Fifteen variants of a minibinder against an LTXXQ motif family protein

The target is an LTXXQ motif family protein from Magnetospirillum, and the sequence used here may be only one domain of it. The site is mostly helical. One stretch carries Asp48, Tyr51, Gly55, Gly56, Glu57, Tyr60 and Glu62, with Arg79, Leu83 and Arg90 on helix nearby. Loop residues Lys66, Asp154, Gly155 and Lys156 complete it. So the surface mixes acids, bases, exposed tyrosines and glycines that leave room for a partner's side chains. Everything below, structures and binding effects alike, comes from computation; nobody has measured any of it.

Target sequence: MVKPSRALLFTLPLVWSSLALAEPTSPGKNEPVLTQQDLTARHVKACDDHYAHRGGELGYQEARLKLTEPQKSAFAKYRQDSLAAAETIRTACHANGPKAGVKPTVLEREASKEAHLKLELQSLQETRPALEAFYATLTPSQKETFDREPSDKDGKAGKSKASPHEKN

The binder is an 85-residue minibinder that uses two helices and the loop between them. In the starting model, helix 1 places Asp22 against Lys156, Glu29 against Lys66 and Ile23 against Asp154. Helix 2 places Arg49 against Glu57 and Gln56 against Asp154. Each variant below is compared with the running best at that point.

Starting design: MSKRELKFSDDLSDEDQEYVEDIYDIAYEILEFAKDYKDELVRQGTARRAYYVYEQLDDDIFADYKEEIAEDLSEEFGVDLDFDD

Backbone model:
Amino acid sequence: MVKPSRALLFTLPLVWSSLALAEPTSPGKNEPVLTQQDLTARHVKACDDHYAHRGGELGYQEARLKLTEPQKSAFAKYRQDSLAAAETIRTACHANGPKAGVKPTVLEREASKEAHLKLELQSLQETRPALEAFYATLTPSQKETFDREPSDKDGKAGKSKASPHEKN
Amino acid sequence: MSKRELKFSDDLSDEDQEYVEDIYDIAYEILEFAKDYKDELVRQGTARRAYYVYEQLDDDIFADYKEEIAEDLSEEFGVDLDFDD
């Protein structure tokens, strides 16, 4: 711990002192870049994590289905189209990060939400043909597995409590 | 490449061994399908997804097997499975 509690409680009035609050973190020209850099890095990571999560779910679905070689080809097209759509969303996400010294209005936040939802709709529309073609290659048993809710237990015994809720 | 066999204690029931093996097989297959991906983020997401599969094993009963699975998968596929969220 780098912050000893004794200075906070009783040792120094500086915990209550407006002098400590008035002591500006002087905005050195080198320091503002670092703060914006941290904000941008967190935003970029969130964009990238969403993309990575889409890739991981595709790998999980492929592993569950025990696909034959022809089915793997159809799934590979579905995966490719899904990741291409996810990349479009990731790129737009990177472009819409927080800007130094700029606080968005409610109108700007609503417009950003609308733009994001349009990209999500486009993603579904762009991937649907490959998804439908892949789905058509599946046996009835594979379809039943693929249709199953993501929260269902993994493994034959099915004994574990699944902690994460997986959503479509 | 050959998947390594898990080492089970004599005290673990056959039913629990089968469960742990099924979990291991699923996690292994996730990584196997993704190994040819060139996209680092997809590999990262796949590794995390495989981790979530074997993470569902109860720590009180299966902690040693979870550790063995993580070690075997990390070595086989060259991935880092040490996630802390």
């Amino acid at each position: 711990m780098v912050k000893p509690s004794r200075a906070l409680l009783f040792t120094l009035p500086l915990v209550w002192s407006s002098l400590a609050l008035a002591e500006p973190t002087s905005p050195g020209k080198n320091e503002p870049v670092l703060t914006q850099q941290d904000l941008t890095a967190r935003h970029v990571k969130a964009c990238d994590d969403h993309y990575a999560h889409r890739g991981g779910e595709l790998g999980y679905q492929e592993a569950r289905l025990k696909l034959t070689e022809p089915q793997k080809s159809a799934f590979a097209k579905y995966r490719q189209d899904s990741l291409a759509a996810a990349e479009t969303i990731r790129t737009a996400c990177h472009a819409n990060g927080p800007k130094a010294g700029v606080k968005p209005t409610v109108l700007e936040r609503e417009a950003s939400k609308e733009a994001h939802l349009k990209l999500e709709l486009q993603s579904l529309q762009e991937t649907r043909p490959a998804l439908e073609a892949f789905y058509a290659t599946l046996t009835p048993s594979q379809k039943e597995t693929f249709d199953r809710e993501p929260s269902d237990k993994d493994g034959k015994a099915g004994k574990s409590k699944a902690s994460p809720h997986e959503k479509n | 490449m050959s998947k390594r066999e898990l080492k089970f204690s004599d005290d673990l029931s056959d039913e629990d061994q089968e469960y742990v093996e099924d979990i291991y097989d699923i996690a292994y297959e996730i990584l196997e399908f993704a190994k040819d991906y060139k996209d680092e983020l997809v590999r990262q997401g796949t590794a995390r997804r495989a981790y979530y599969v074997y993470e569902q094993l109860d720590d009180d009963i299966f902690a040693d097997y979870k550790e063995e699975i993580a070690e075997d998968l990390s070595e086989e596929f060259g991935v880092d499975l040490d996630f802390d969220d």

1. The first variant carries D39E, a replacement in the binder's loop that keeps the negative charge and lengthens the side chain. It outperforms the starting design in silico and becomes the running best. Asp39 hydrogen-bonds to the target's Tyr51; Glu39 keeps that bond and also rests against the tyrosine ring. The extra length probably helps it cover Tyr51 more fully. The pose moves as well: binder Tyr37 trades a hydrogen bond with Arg79 for one with Glu62, so the gain may not be entirely local.

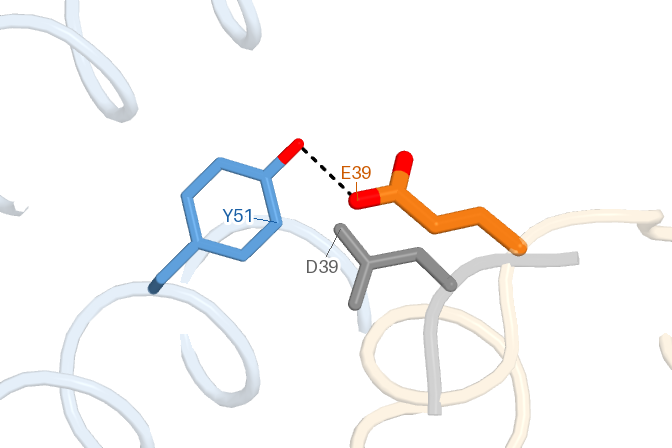
Close-up of D39E beside target residue Tyr51, with the old side chain in gray, the new one in orange and the target's residues in blue. Dashes in these pictures mark polar contacts in a single prediction; only those that persist from model to model count as bonds in the text.

2. Next comes E55R, on helix 2 of the binder, which swaps an acid for a base. This variant underperforms the running best in silico, so Glu55 stays. Glu55 forms a salt bridge with the target's Arg6, whereas Arg55 makes only slight contact with Asp154. A likely reason is charge: an arginine cannot replace the attraction between glutamate and Arg6. Binder Ile23 also loses its contact with Asp154 as the pose shifts.

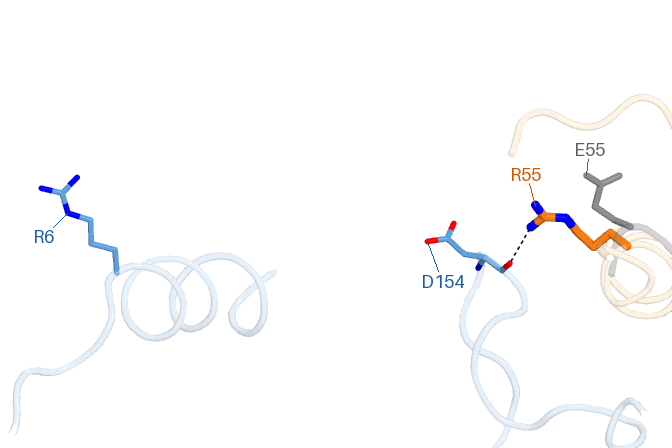
Close-up of E55R with target residues Arg6 and Asp154.

3. R49Y, in the middle of helix 2, exchanges a long, positively charged side chain for an aromatic one. The variant underperforms by a wide margin in silico, and the running best is unchanged. Arg49 lies against Gly56 and Tyr60 of the target and pairs with Glu57. Tyr49 still touches all three and adds His53, so contact is not what goes missing. The lost salt bridge with Glu57 is the more plausible cost, though binder Glu29 also loses its salt bridge with Lys66 in the shifted pose.

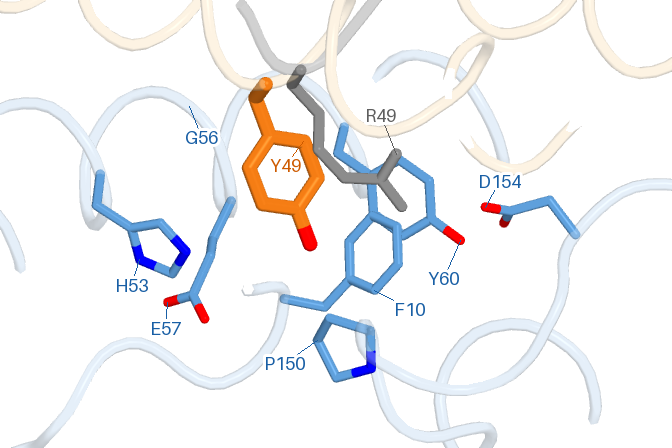
Close-up of R49Y with target residues Phe10, His53, Gly56, Glu57, Tyr60, Pro150 and Asp154.

4. On helix 1, I23N puts a polar amide where a greasy side chain was. Predicted binding falls sharply: the variant is far behind the running best, which keeps Ile23. That isoleucine packs against the target's Asp154, presumably along the nonpolar part of it, while Asn23 holds no lasting contact with the target. Binder Ile26 also comes away from Arg64 and Asp154. The loss of nonpolar surface at position 23 probably contributes.

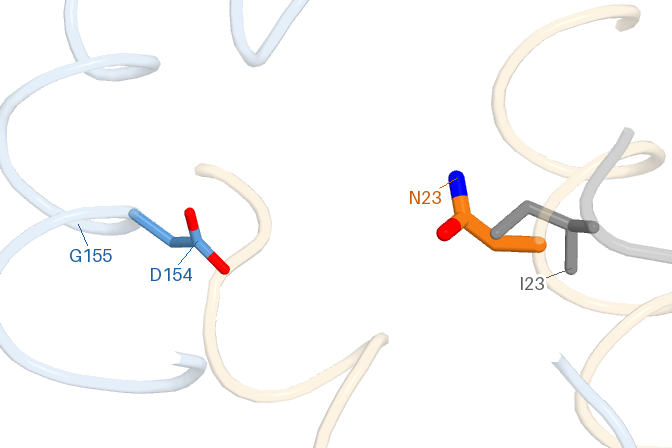
Close-up of I23N with target residues Asp154 and Gly155.

5. D58L lies in the loop after helix 2 and replaces an acid with a nonpolar side chain. It underperforms heavily in silico, and the running best still carries Asp58. The model does not settle on a trustworthy placement for this variant, so there are no new contacts to read. Asp58 itself has only a glancing contact with the target's Lys161. Losing a negative charge near a lysine is unfavorable, but so slight a contact does not explain so large a drop.

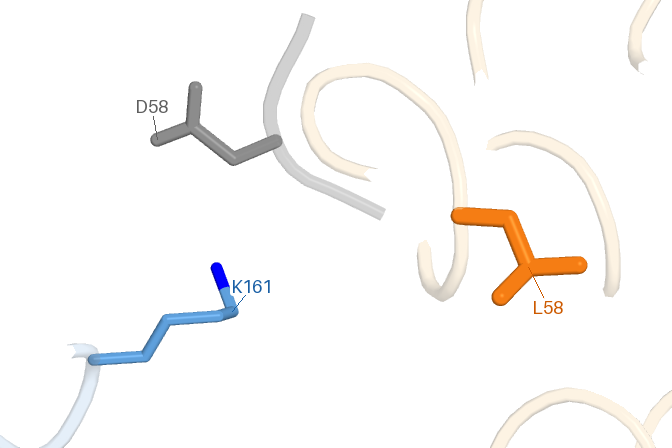
Close-up of D58L with target residue Lys161, the variant laid onto the earlier design's pose.

6. R49I returns to position 49 on helix 2, this time with a branched, uncharged side chain. The result is again a large loss against the running best in silico, and Arg49 remains. The prediction gives no reliable bound arrangement, so what Ile49 would touch is unknown. What is certain is that isoleucine has no charge to offer Glu57, which fits the tyrosine result at the same position.

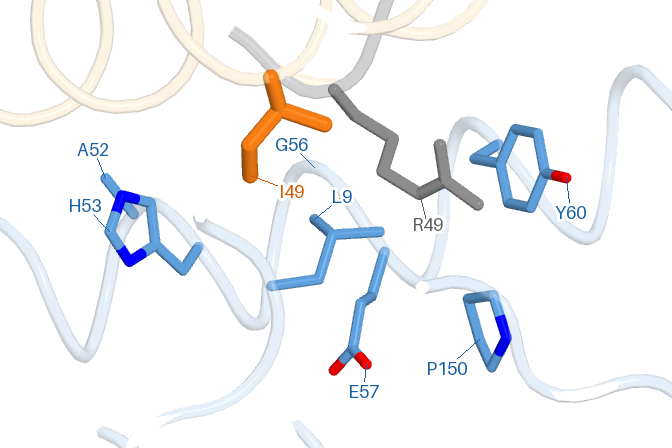
Close-up of R49I with target residues Leu9, Ala52, His53, Gly56, Glu57, Tyr60 and Pro150.

7. Y52F, also on helix 2, removes a single hydroxyl group and leaves the ring. Small as it is, the replacement underperforms by a large margin in silico, and the running best keeps Tyr52. The tyrosine rests on the target's Leu9; the phenylalanine sits on Lys156 instead. Around it the pose changes, with binder Ile23 and Ile26 both losing Asp154 while Asp16 gains a hydrogen bond to His165. The contacts show a rearranged interface but not why one hydroxyl would cause it.

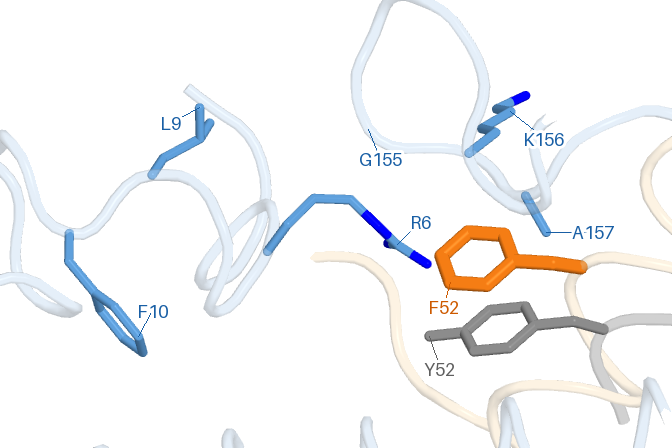
Close-up of Y52F with target residues Arg6, Leu9, Phe10, Gly155, Lys156 and Ala157.

8. In F33I, a position near the end of helix 1 goes from a large aromatic side chain to a smaller, branched one. This variant outperforms the running best in silico and takes its place, so Ile33 joins Glu39 in what follows. Phe33 and Ile33 both pack against the target's Glu62 and Ala63. The smaller side chain may simply fit this surface with less crowding, and binder Ile30 now reaches Ala63 too. Still, Ile26 loses Asp154 and Thr46 loses Gly59, so the contacts only partly account for the gain.

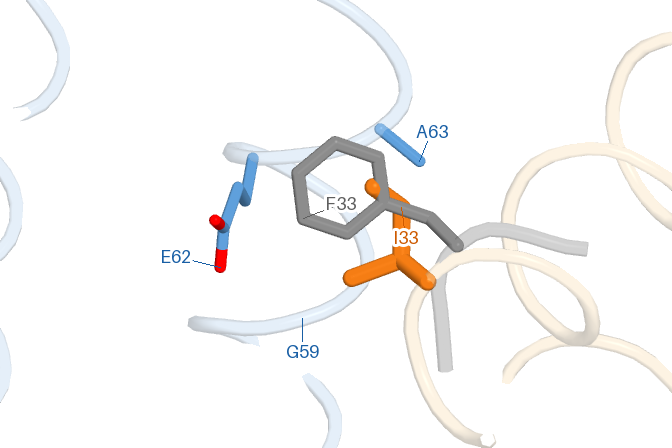
Close-up of F33I with target residues Gly59, Glu62 and Ala63.

9. E39Y revisits the loop position opposite Tyr51 and replaces the acid with an aromatic side chain. It falls far short of the running best in silico, and Glu39 is retained. Glu39 both hydrogen-bonds to Tyr51 and packs on it. No dependable pose is predicted for the tyrosine version, so its contacts cannot be described. Tyrosine is bulkier and lacks the carboxylate, which probably makes it a poor stand-in here.

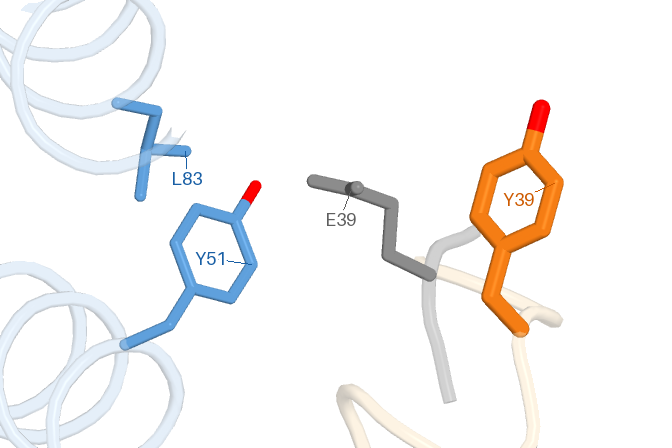
Close-up of E39Y with target residues Tyr51 and Leu83, the variant laid onto the earlier design's pose.

10. Y37H, in the same loop, swaps tyrosine for the smaller, more polar histidine. The variant underperforms the running best in silico, and Tyr37 stays. Tyr37 packs on the target's Gly59 and Arg79 and hydrogen-bonds to Glu62. His37 keeps only the packing on Arg79. Its smaller ring likely covers less of the site, and binder Val42 also loses Gly55 in the new pose.

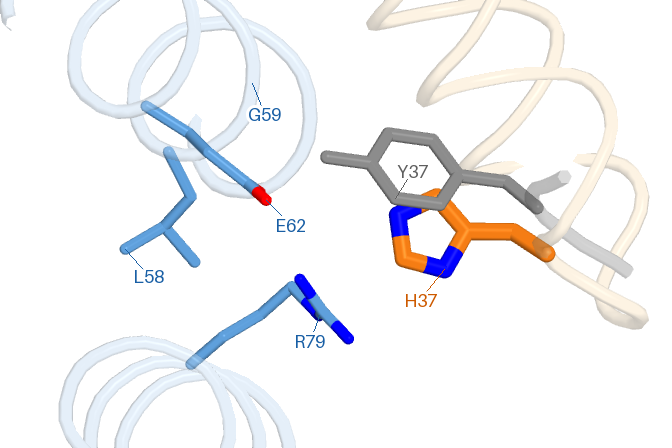
Close-up of Y37H with target residues Leu58, Gly59, Glu62 and Arg79.

11. A47I enlarges a small side chain on helix 2. In silico it performs on a par with the running best, which therefore stays as it was. Neither Ala47 nor Ile47 has a lasting contact with the target. That fits the flat result: extra nonpolar bulk is unlikely to help predicted binding where it meets no target surface.

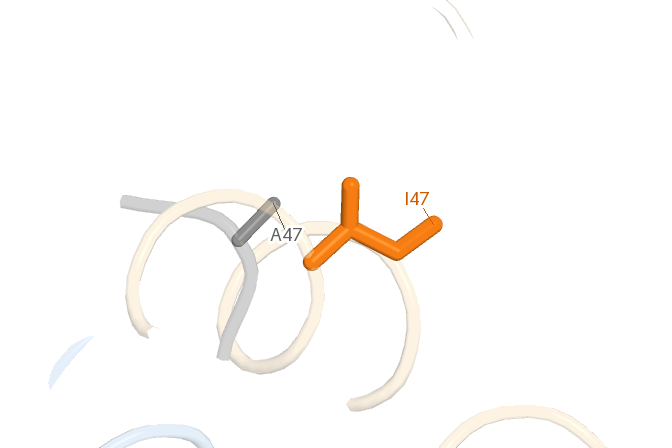
Close-up of A47I, where no target residue is close enough to be drawn.

12. One position earlier on helix 2, T46I trades a small, partly polar side chain for a larger nonpolar one. It outperforms in silico and becomes the running best, now with Glu39, Ile33 and Ile46. Thr46 only brushes the target's Gly55, Gly56 and Gly59, whereas Ile46 packs firmly on Gly56 and Gly59. Added nonpolar surface against these glycines is the likely benefit. Ile33 also gains Gly59, and the side chain of Tyr37 gains a hydrogen bond to that glycine's backbone. Against that, binder Asp36 ends up near Glu62, a like-charged neighbor.

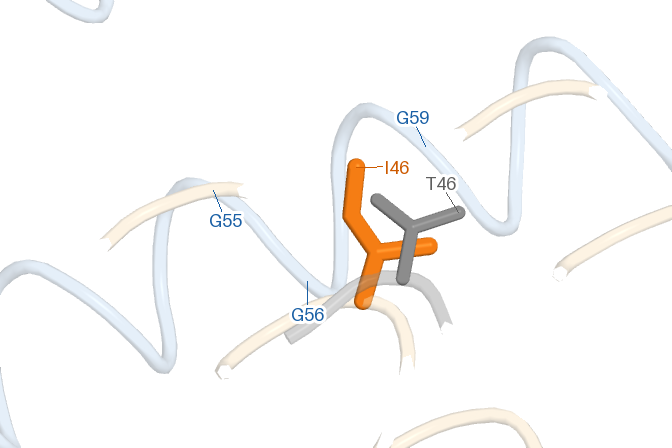
Close-up of T46I with target residues Gly55, Gly56 and Gly59.

13. Y52I takes position 52 from aromatic to branched and nonpolar. The variant is about level with the running best in silico, so Tyr52 is kept. In this version of the complex, neither Tyr52 nor Ile52 has a steady target contact, which suits the lack of change. It also complicates the earlier phenylalanine result: isoleucine lacks the hydroxyl too, yet costs nothing here. The two replacements were made in different running bests, so they are not directly comparable.

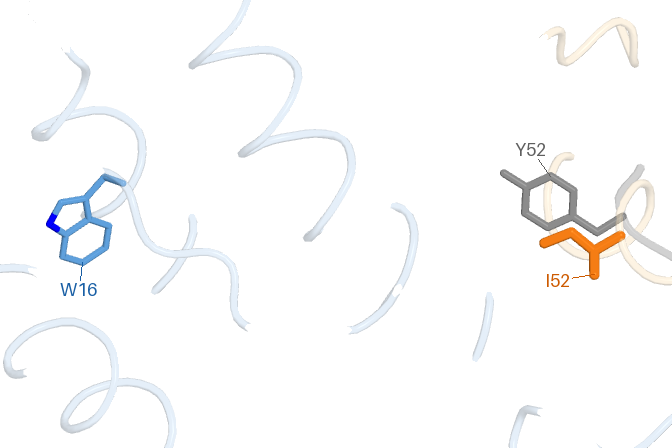
Close-up of Y52I with target residue Trp16.

14. R49I appears again, now alongside Ile33 and Ile46. It underperforms badly in silico once more, and the running best holds on to Arg49. This time there is a pose to read: Ile49 packs on the target's Trp16, Gly56 and Tyr60, but the salt bridge with Glu57 is gone. As with tyrosine, packing does not seem to make up for the missing positive charge. Binder Ile23 and Val53 also lose Asp154.

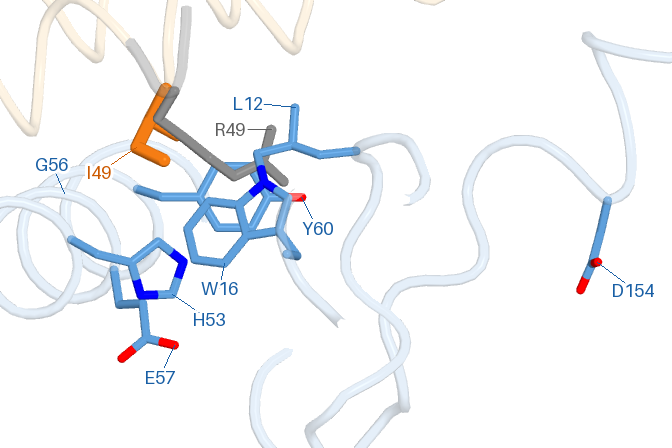
Close-up of R49I with target residues Leu12, Trp16, His53, Gly56, Glu57, Tyr60 and Asp154.

15. Q56N, toward the end of helix 2, keeps the amide but shortens the side chain. The variant underperforms by a large margin in silico, leaving the running best unchanged. The side chain of Gln56 hydrogen-bonds to both the backbone and the side chain of the target's Asp154, and packs on it. Asn56 only grazes Asp154 and its neighbors, with neither bond. The shorter side chain probably falls short, and binder Ile23 and Val53 lose Asp154 as well.

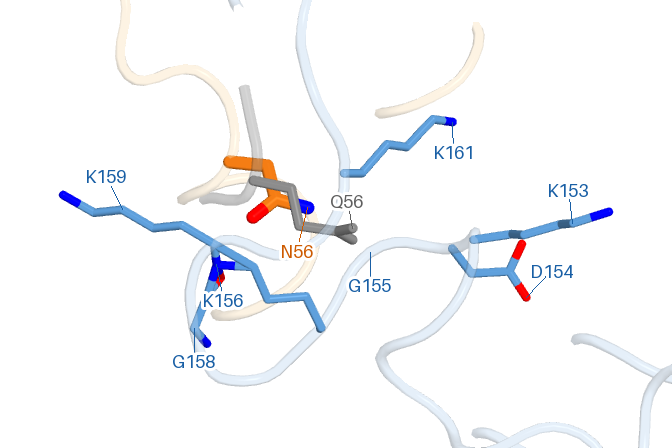
Close-up of Q56N with target residues Lys153, Asp154, Gly155, Lys156, Gly158, Lys159 and Lys161.

The overall best is therefore the design with D39E, F33I and T46I, which outperforms the starting design by a large margin in silico.

Final design: MSKRELKFSDDLSDEDQEYVEDIYDIAYEILEIAKDYKEELVRQGIARRAYYVYEQLDDDIFADYKEEIAEDLSEEFGVDLDFDD

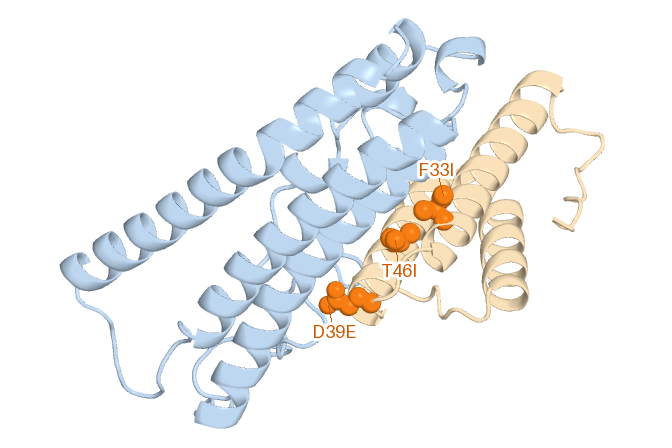
The whole final complex, with the target in pale blue, the binder in pale orange and the side chains that differ from the start as orange spheres.

What does this target want from a binder? The predictions favor a long acid at position 39, where Glu39 meets Tyr51 and, in the final model, also pairs with Arg90; aspartate ranks lower and tyrosine far lower. They favor arginine at position 49 to pair with Glu57, since neither tyrosine nor isoleucine holds up there. At position 56 they favor glutamine, long enough to hydrogen-bond to Asp154, over asparagine.

Nonpolar side chains suit three places: isoleucine at 23 by Asp154, at 33 by Gly59, Glu62 and Ala63, and at 46 over Gly56 and Gly59. Size matters as well, since isoleucine is preferred to phenylalanine at 33. Tyrosine at 37 is favored over histidine, as it spans Gly59, Arg79 and Glu62.

Other positions teach less. Glutamate at 55 is preferred to arginine, and aspartate at 58 to leucine, though the contacts leave the second largely unexplained. Position 47 tolerates alanine or isoleucine, and position 52 gives no simple rule. Asp22 and Glu29 sit near Lys156 and Lys66 in the final model, which looks sensible for charge, but no variant tests them.

The things to avoid, on these predictions, are removing the charge that faces Glu57, shortening the side chain that holds Asp154, and placing a polar side chain at position 23.